# Side-chain edits in a minibinder against a Streptomyces carboxymuconolactone decarboxylase family protein

The starting design was a 90-residue minibinder that set two helices, a strand and both chain ends against its target, a carboxymuconolactone decarboxylase family protein from an unclassified Streptomyces. All structures and effects on binding described here were computed predictions, and none was measured.

Target sequence, possibly a single domain: MIELVQIRASRLNGCAYCLHMHTTDARKAGENEERLHMVQAWHDATHFCTPSEQAALALTEAITQITDGVPDDVFNRATEHFEDTGLAQLISVILTINTWNRIAITTAKIAGTDERH

Starting design: GNVEVYKKDGKYVMEATSIYKAKFAIIVSDIAKNHARLVASVLGVKVEITSSAKFFKDKNGEDVARIVLRISNIDSEEAAEFLKEAFKGF

Here is the predicted structure of the unmutated complex.
């Protein structure tokens, strides 16, 4: 789930470095390739995501594209799937990936050029 | 970036390594240290935070810096692992 959240935010922000890193890490962790492709289109690919993953992705989109706020139905959906501690962790993950997306974009960081093993 | 946790002198160290364009090396180092201070404050832990940079040309001829952020003197493995997760995107 955390990798799907990080991939979705990175795709929305257009962060090539973060998108490459998190899709690579998800594949190494055994994530299904088809699911990785469907994250960007999850609204019409619900069979690829659990209800809790869908709630997390909806919240990720609203927090990443924050201009119109987080709609009540998006937030309430998240509260149906995540208890207070888990919801705070999810929101913290969303904020953290958005931070690294923005640092990487601001500094024109090129995908795949870091020394990862 | 590459992020690891290890033990030194009975306390934990988190090291994050990444490569940025050379012209941004100073500002990225400062951003990373500031972010580390904020995260440590949230965790209620007192840590030591340092960074270093080594400048070189990458395989494409770009001027880059390998930046190492080091958070040391961490009292618990749980705090060190939290910092590792928080800095994966470095």
């Amino acid at each position: 789930m955390i990798e799907l959240v990080q991939i979705r935010a990175s795709r929305l922000n257009g962060c090539a470095y973060c998108l490459h890193m998190h899709t690579t890490d998800a594949r190494k962790a055994g994530e299904n390739e088809e699911r990785l492709h469907m994250v960007q289109a999850w609204h019409d690919a619900t069979h690829f995501c659990t209800p809790s993953e869908q709630a997390a992705l909806a919240l990720t989109e609203a927090i990443t594209q924050i201009t119109d706020g987080v709609p009540d139905d998006v937030f309430n959906r998240a509260t149906e799937h995540f208890e207070d501690t888990g919801l705070a962790q999810l929101i913290s993950v969303i904020l953290t990936i958005n931070t690294w997306n923005r640092i990487a974009i601001t500094t024109a960081k090129i995908a795949g050029t870091d020394e990862r093993h | 970036g590459n992020v690891e946790v290890y033990k030194k002198d009975g306390k934990y160290v988190m090291e994050a390594t990444s490569i940025y364009k050379a012209k941004f090396a100073i500002i990225v180092s400062d951003i990373a240290k500031n972010h580390a201070r904020l995260v440590a404050s949230v965790l209620g832990v007192k840590v030591e935070i340092t960074s270093s940079a080594k400048f070189f040309k990458d395989k494409n001829g770009e001027d880059v810096a390998r930046i190492v952020l080091r958070i040391s003197n961490i009292d618990s493995e749980e705090a060190a692992e939290f910092l590792k997760e928080a800095f994966k995107g470095f």

The binder's H35, F87 and F90 gathered around target W100, while F24, V28 and I31 in its first helix lay along target I103 and T107. Its second strand hydrogen-bonded to target K109, and binder R66 formed a salt bridge with target E115. Each mutant was made from, and compared with, the best design so far, termed the incumbent.

## F87Y+F90Y

These edits added a hydroxyl to two binder rings that rested on target W100, one in the second helix and one at the C-terminus. The mutant's predicted association with the target was on par with the incumbent's, and the edits were not kept. Both tyrosines still met W100, suggesting that the hydroxyls were tolerated but together added little.

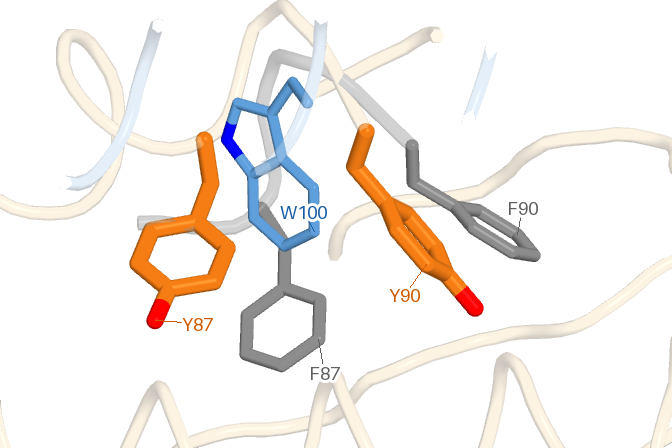
F87Y+F90Y beside target W100, with old side chains in gray, new ones in orange and target residues in blue. The close-ups each come from a single predicted structure, whose polar contacts are dashed; a bond that most other predictions lack is treated as absent in the text.

## S18W

Binder S18, in the second strand, hydrogen-bonded to target K109. In the prediction, the S18W mutant looked like a step backward and was dropped. The tryptophan could not be placed reliably, so any explanation based on its bulk or the missing hydroxyl remained tentative.

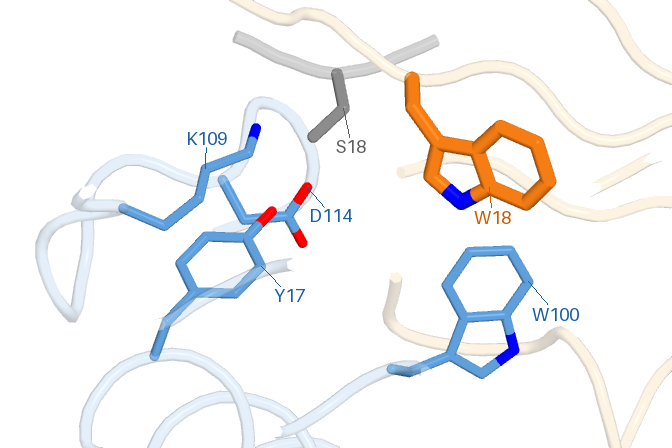
S18W with target Y17, W100, K109 and D114.

## L38F

Binder L38, in the first helix, had no consistent contact with the target. The sequence containing L38F was predicted to bind far more tightly and became the incumbent. The new ring lay against target S92, binder H35 moved from target W100 to a hydrogen bond with T96, and binder Y20 reached target T107. The gain may have reflected this wider resettling more than the ring's own contact.

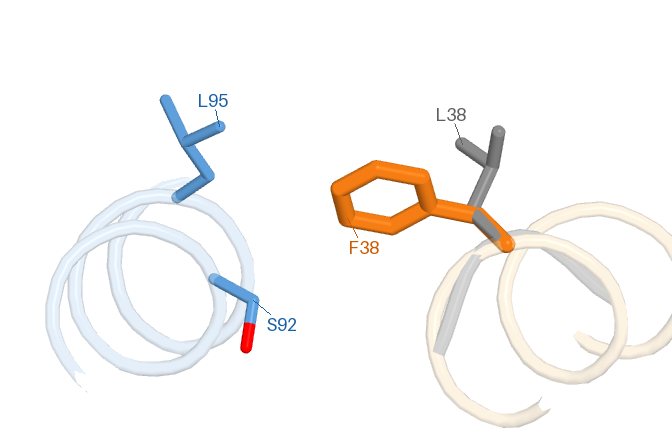
L38F near target S92 and L95, with the old binder laid onto the new pose.

## A86L

Binder A86, in the second helix, engaged target W100 through a backbone hydrogen bond. The modelled interface after A86L was plausibly more stable, and the edit was carried forward. Leucine retained that bond and added packing against target V93 and T96, while binder E85 gained contacts with target I2 and Q6. The larger nonpolar side chain probably covered surface that alanine could not reach.

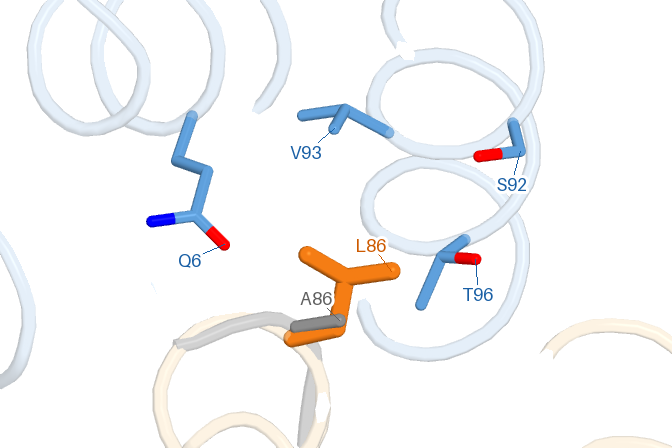
A86L with target Q6, S92, V93 and T96.

## F90M

The binder's terminal F90 leaned on target W100 and bonded to Y17 through its backbone. With F90M, the binder was expected to grip about as tightly as the incumbent, which stayed in place. Methionine preserved both interactions, implying that the site did not require an aromatic ring.

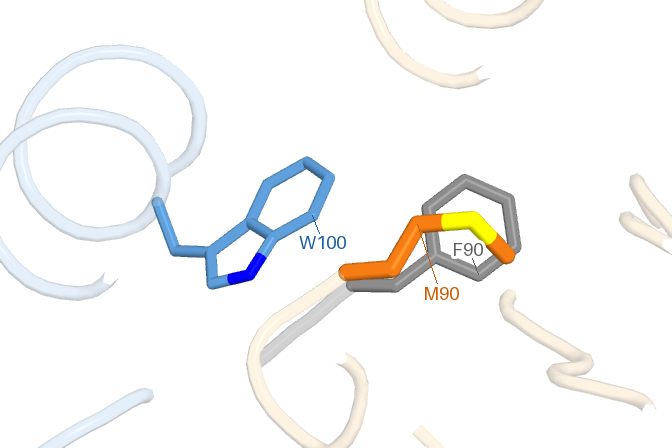
F90M beside target W100.

## N2Q+G89Q

Binder N2, in the first strand, lay against target R116 and H117 and bonded to the H117 backbone. Binder G89, in the C-terminal loop, only grazed target Y17, C18, M21 and W100. The computed binding call for N2Q+G89Q was a large loss, and the pair was discarded. Q2 almost disengaged, whereas Q89 pressed against target H22, I97 and W100, and binder I31 and F82 lost their respective contacts with target I103 and I2. Crowding at 89 was a plausible cause, although the two edits were not separated.

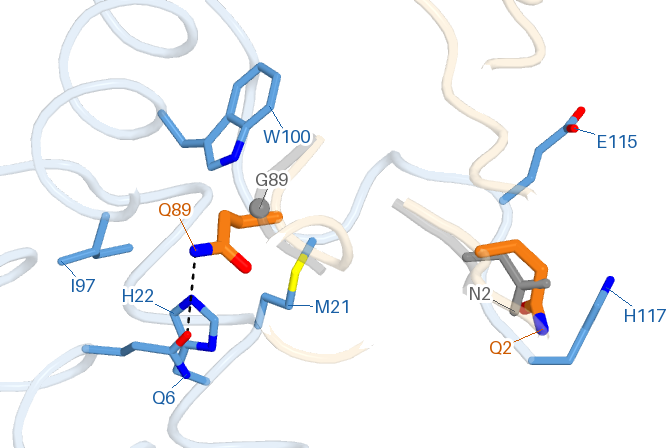
N2Q+G89Q with target Q6, M21, H22, I97, W100, E115 and H117.

## N2D

This edit put a carboxylate in place of the binder amide that adjoined target R116 and H117. For the binder carrying N2D, predicted association was level with the incumbent's, so asparagine stayed. Aspartate kept the R116 contact and the bond to the H117 backbone and added another to H117, but binder E85 and K88 lost interactions with target Q6 and H22. These changes may have cancelled out.

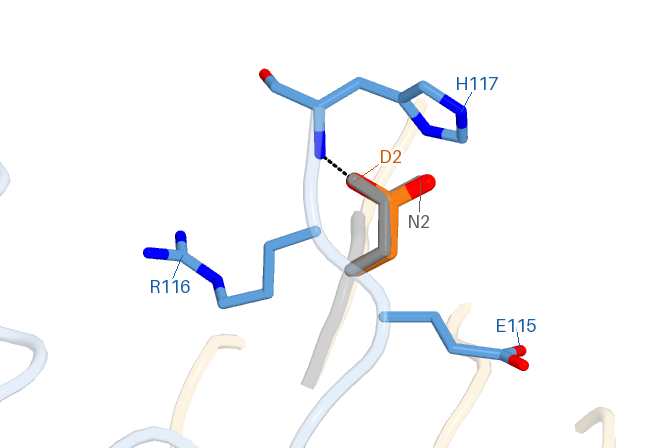
N2D with target E115, R116 and H117.

## Y20S

Binder Y20, in the second strand, spanned target I103, T107 and K109. As modelled, the Y20S mutant looked like a setback and was not retained. Serine merely brushed K109, and hydrogen bonds from binder N2 and E85 also disappeared. It was probably too short to cover the surface where the target's helix gave way to a loop.

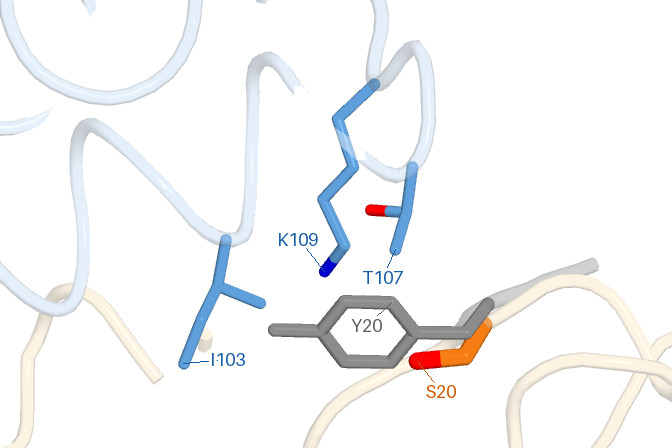
Y20S with target I103, T107 and K109.

## L86R

Binder L86 covered target V93 and T96 and made a backbone bond to W100. The sequence containing L86R was predicted to bind far more loosely and was set aside. Arginine kept the T96 and W100 interactions but lost V93, and binder H35 came away from T96. A long, charged side chain was presumably ill suited to this partly nonpolar patch.

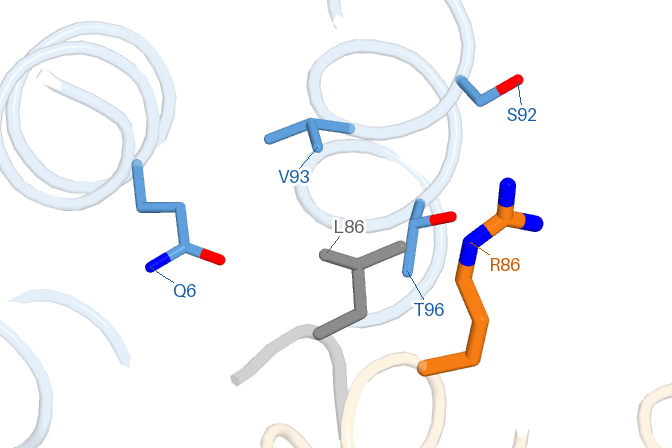
L86R with target Q6, S92, V93 and T96.

## G89W

Binder G89, which skimmed target Y17, C18, M21 and W100, was changed to tryptophan. The predicted interface after G89W was plausibly much less stable, and glycine stayed. The indole contacted target Q6, C18, M21, H22, I97 and W100 and hydrogen-bonded to Q6, while binder E85 lost its side-chain hold on I2 and Q6. The added contacts may have come at the cost of crowding, or of a loop conformation that glycine adopts most easily.

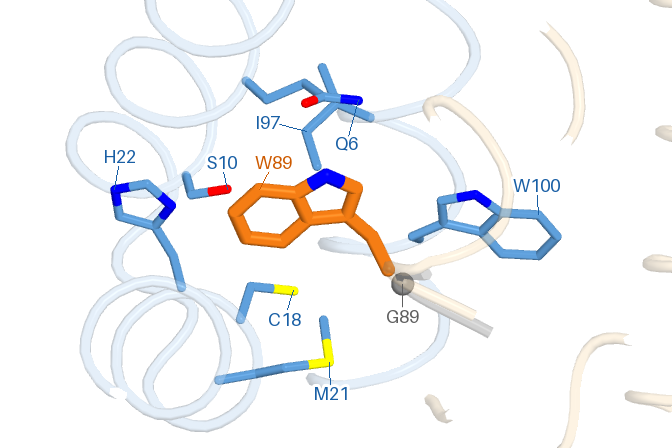
G89W with target Q6, S10, C18, M21, H22, I97 and W100.

## F82N

Binder F82, in the second helix, nestled against target I2, Q89 and V93. Once F82N was made, the binder was expected to grip far more loosely than the incumbent, and the edit was rejected. Asparagine found no lasting partner, and binder K88 lost its salt bridge to target E3 and its contact with H22. The ring had probably served as a hydrophobic anchor across two target helices.

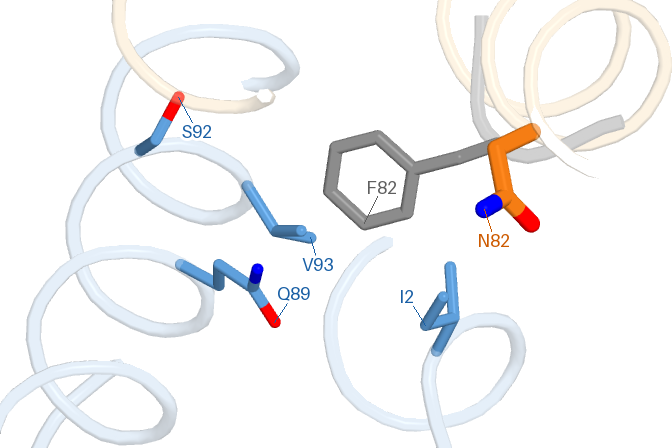
F82N with target I2, Q89, S92 and V93.

## N2T+G89M

These edits replaced binder N2, which held target R116 and H117, and G89, which lightly touched target Y17, C18, M21 and W100. The predicted binding call was a large loss, leaving the incumbent unchanged. T2 retained only R116, M89 pushed against all four of glycine's neighbours plus H22, and binder F82 parted from target I2. The result fitted a need for glycine at 89, though losing H117 could also have contributed.

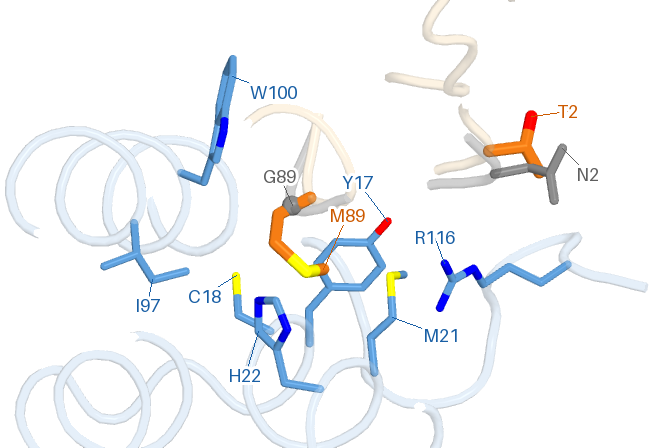
N2T+G89M with target Y17, C18, M21, H22, I97, W100 and R116.

## H35E+E85Q

Binder H35, in the first helix, bonded to target T96 and touched T99. Binder E85, in the second, contacted target I2 and bonded to Q6, close to the like charge of E3. For the binder carrying H35E+E85Q, predicted association was favored over the incumbent's, and both edits were adopted. E35 kept histidine's contacts and added target W100, while Q85 held I2 and Q6 and hydrogen-bonded to E3. Binder S18, F38 and L43 also gained contacts with target Y17, L95 and Q89, respectively. Relief of charge repulsion and better packing were both plausible, but neither edit was tested alone.

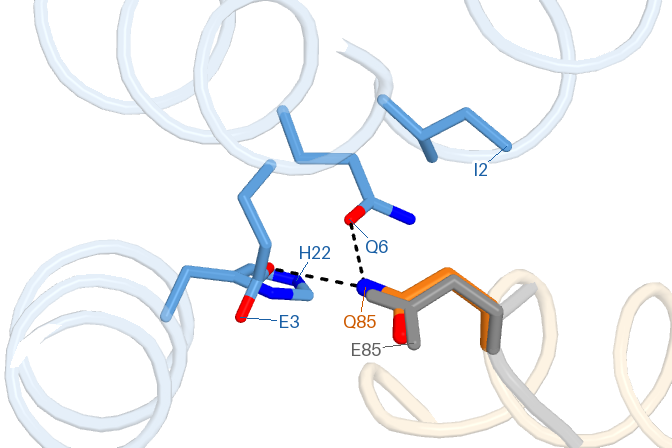
E85Q with target I2, E3, Q6 and H22.

## L43T

Binder L43, in the first helix, rested on target Q89. The L43T mutant looked like a step backward in predicted binding and was dropped. Threonine made no persistent contact, and neighbouring V42 also lost Q89. A shorter, more polar residue with a lower helix propensity probably loosened this end of the interface.

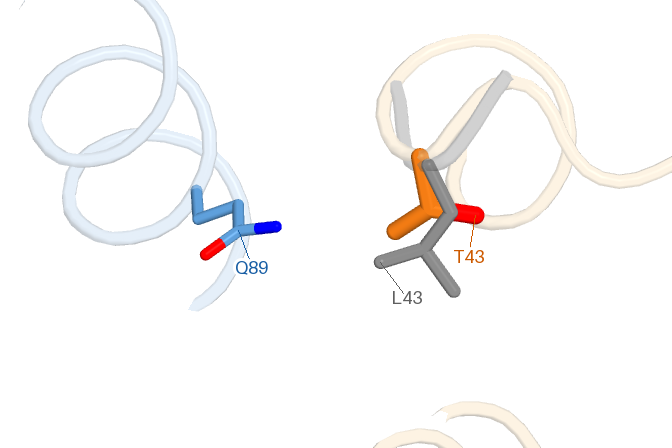
L43T beside target Q89.

## F38N

Binder F38 lay across target S92 and L95. The sequence containing F38N was predicted to bind with essentially unchanged tightness, and phenylalanine stayed. Asparagine had no stable contact and binder E35 lost target T99, although binder A32 reached W100. The contacts did not explain why the ring was dispensable. The earlier gain may have come from removing leucine, or later edits may have secured the pose.

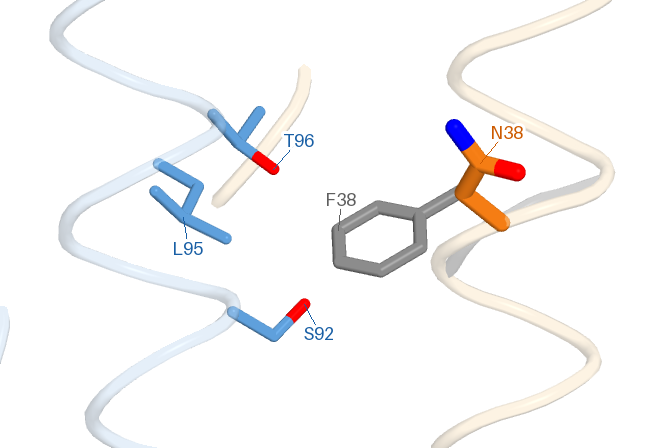
F38N with target S92, L95 and T96.

## S18W in the updated incumbent

Binder S18 by now hydrogen-bonded to both target Y17 and K109. With S18W, the binder was expected to grip far more loosely than the incumbent, and serine was retained. Tryptophan traded both bonds for contact with target W100, while binder G1 lost its bonds to target Y17 and D114, and N2 its bond to H117. The bulky ring probably disrupted the polar network around the binder's N-terminus.

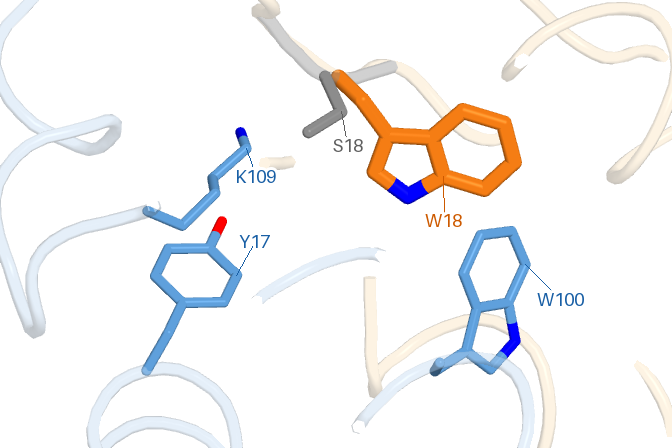
S18W with target Y17, W100 and K109.

## H35E+L38F+E85Q+A86L

The best design overall carried these four edits. It was predicted to bind far better than the starting design, and its interface was modelled with confidence.

Final design: GNVEVYKKDGKYVMEATSIYKAKFAIIVSDIAKNEARFVASVLGVKVEITSSAKFFKDKNGEDVARIVLRISNIDSEEAAEFLKQLFKGF

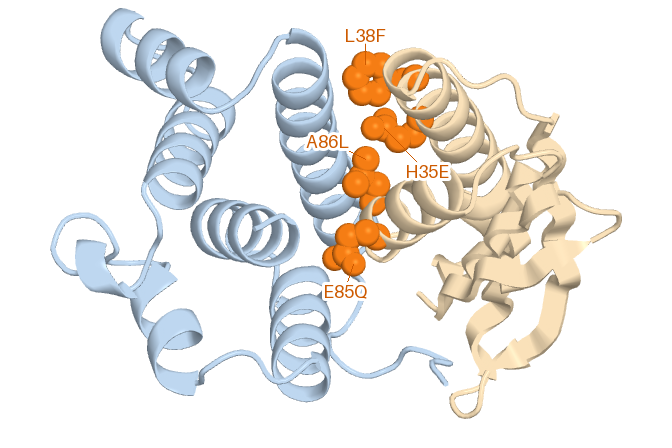
The whole final complex, with the target in pale blue, the binder in pale orange and the side chains that differ from the start as orange spheres.

## What the predictions favored

The predictions favored substantial hydrophobic side chains along the target's helices: binder F82 and L86 around target V93, L43 against Q89, and Y20 across I103 and T107. Among polar residues, they favored a small hydrogen-bonding serine at binder position 18 and, as a pair, E35 facing target T96 and neutral Q85 beside target E3. The binder tolerated aspartate at 2, asparagine at 38 in the final background, methionine at 90, and tyrosines at 87 and 90 together.

The changes to avoid, by these predictions, were smaller polar residues at binder positions 20, 43 and 82, arginine at 86, and tryptophan at 18. Position 89 was best left as glycine, since every mutant with a larger residue there fared far worse despite making new contacts.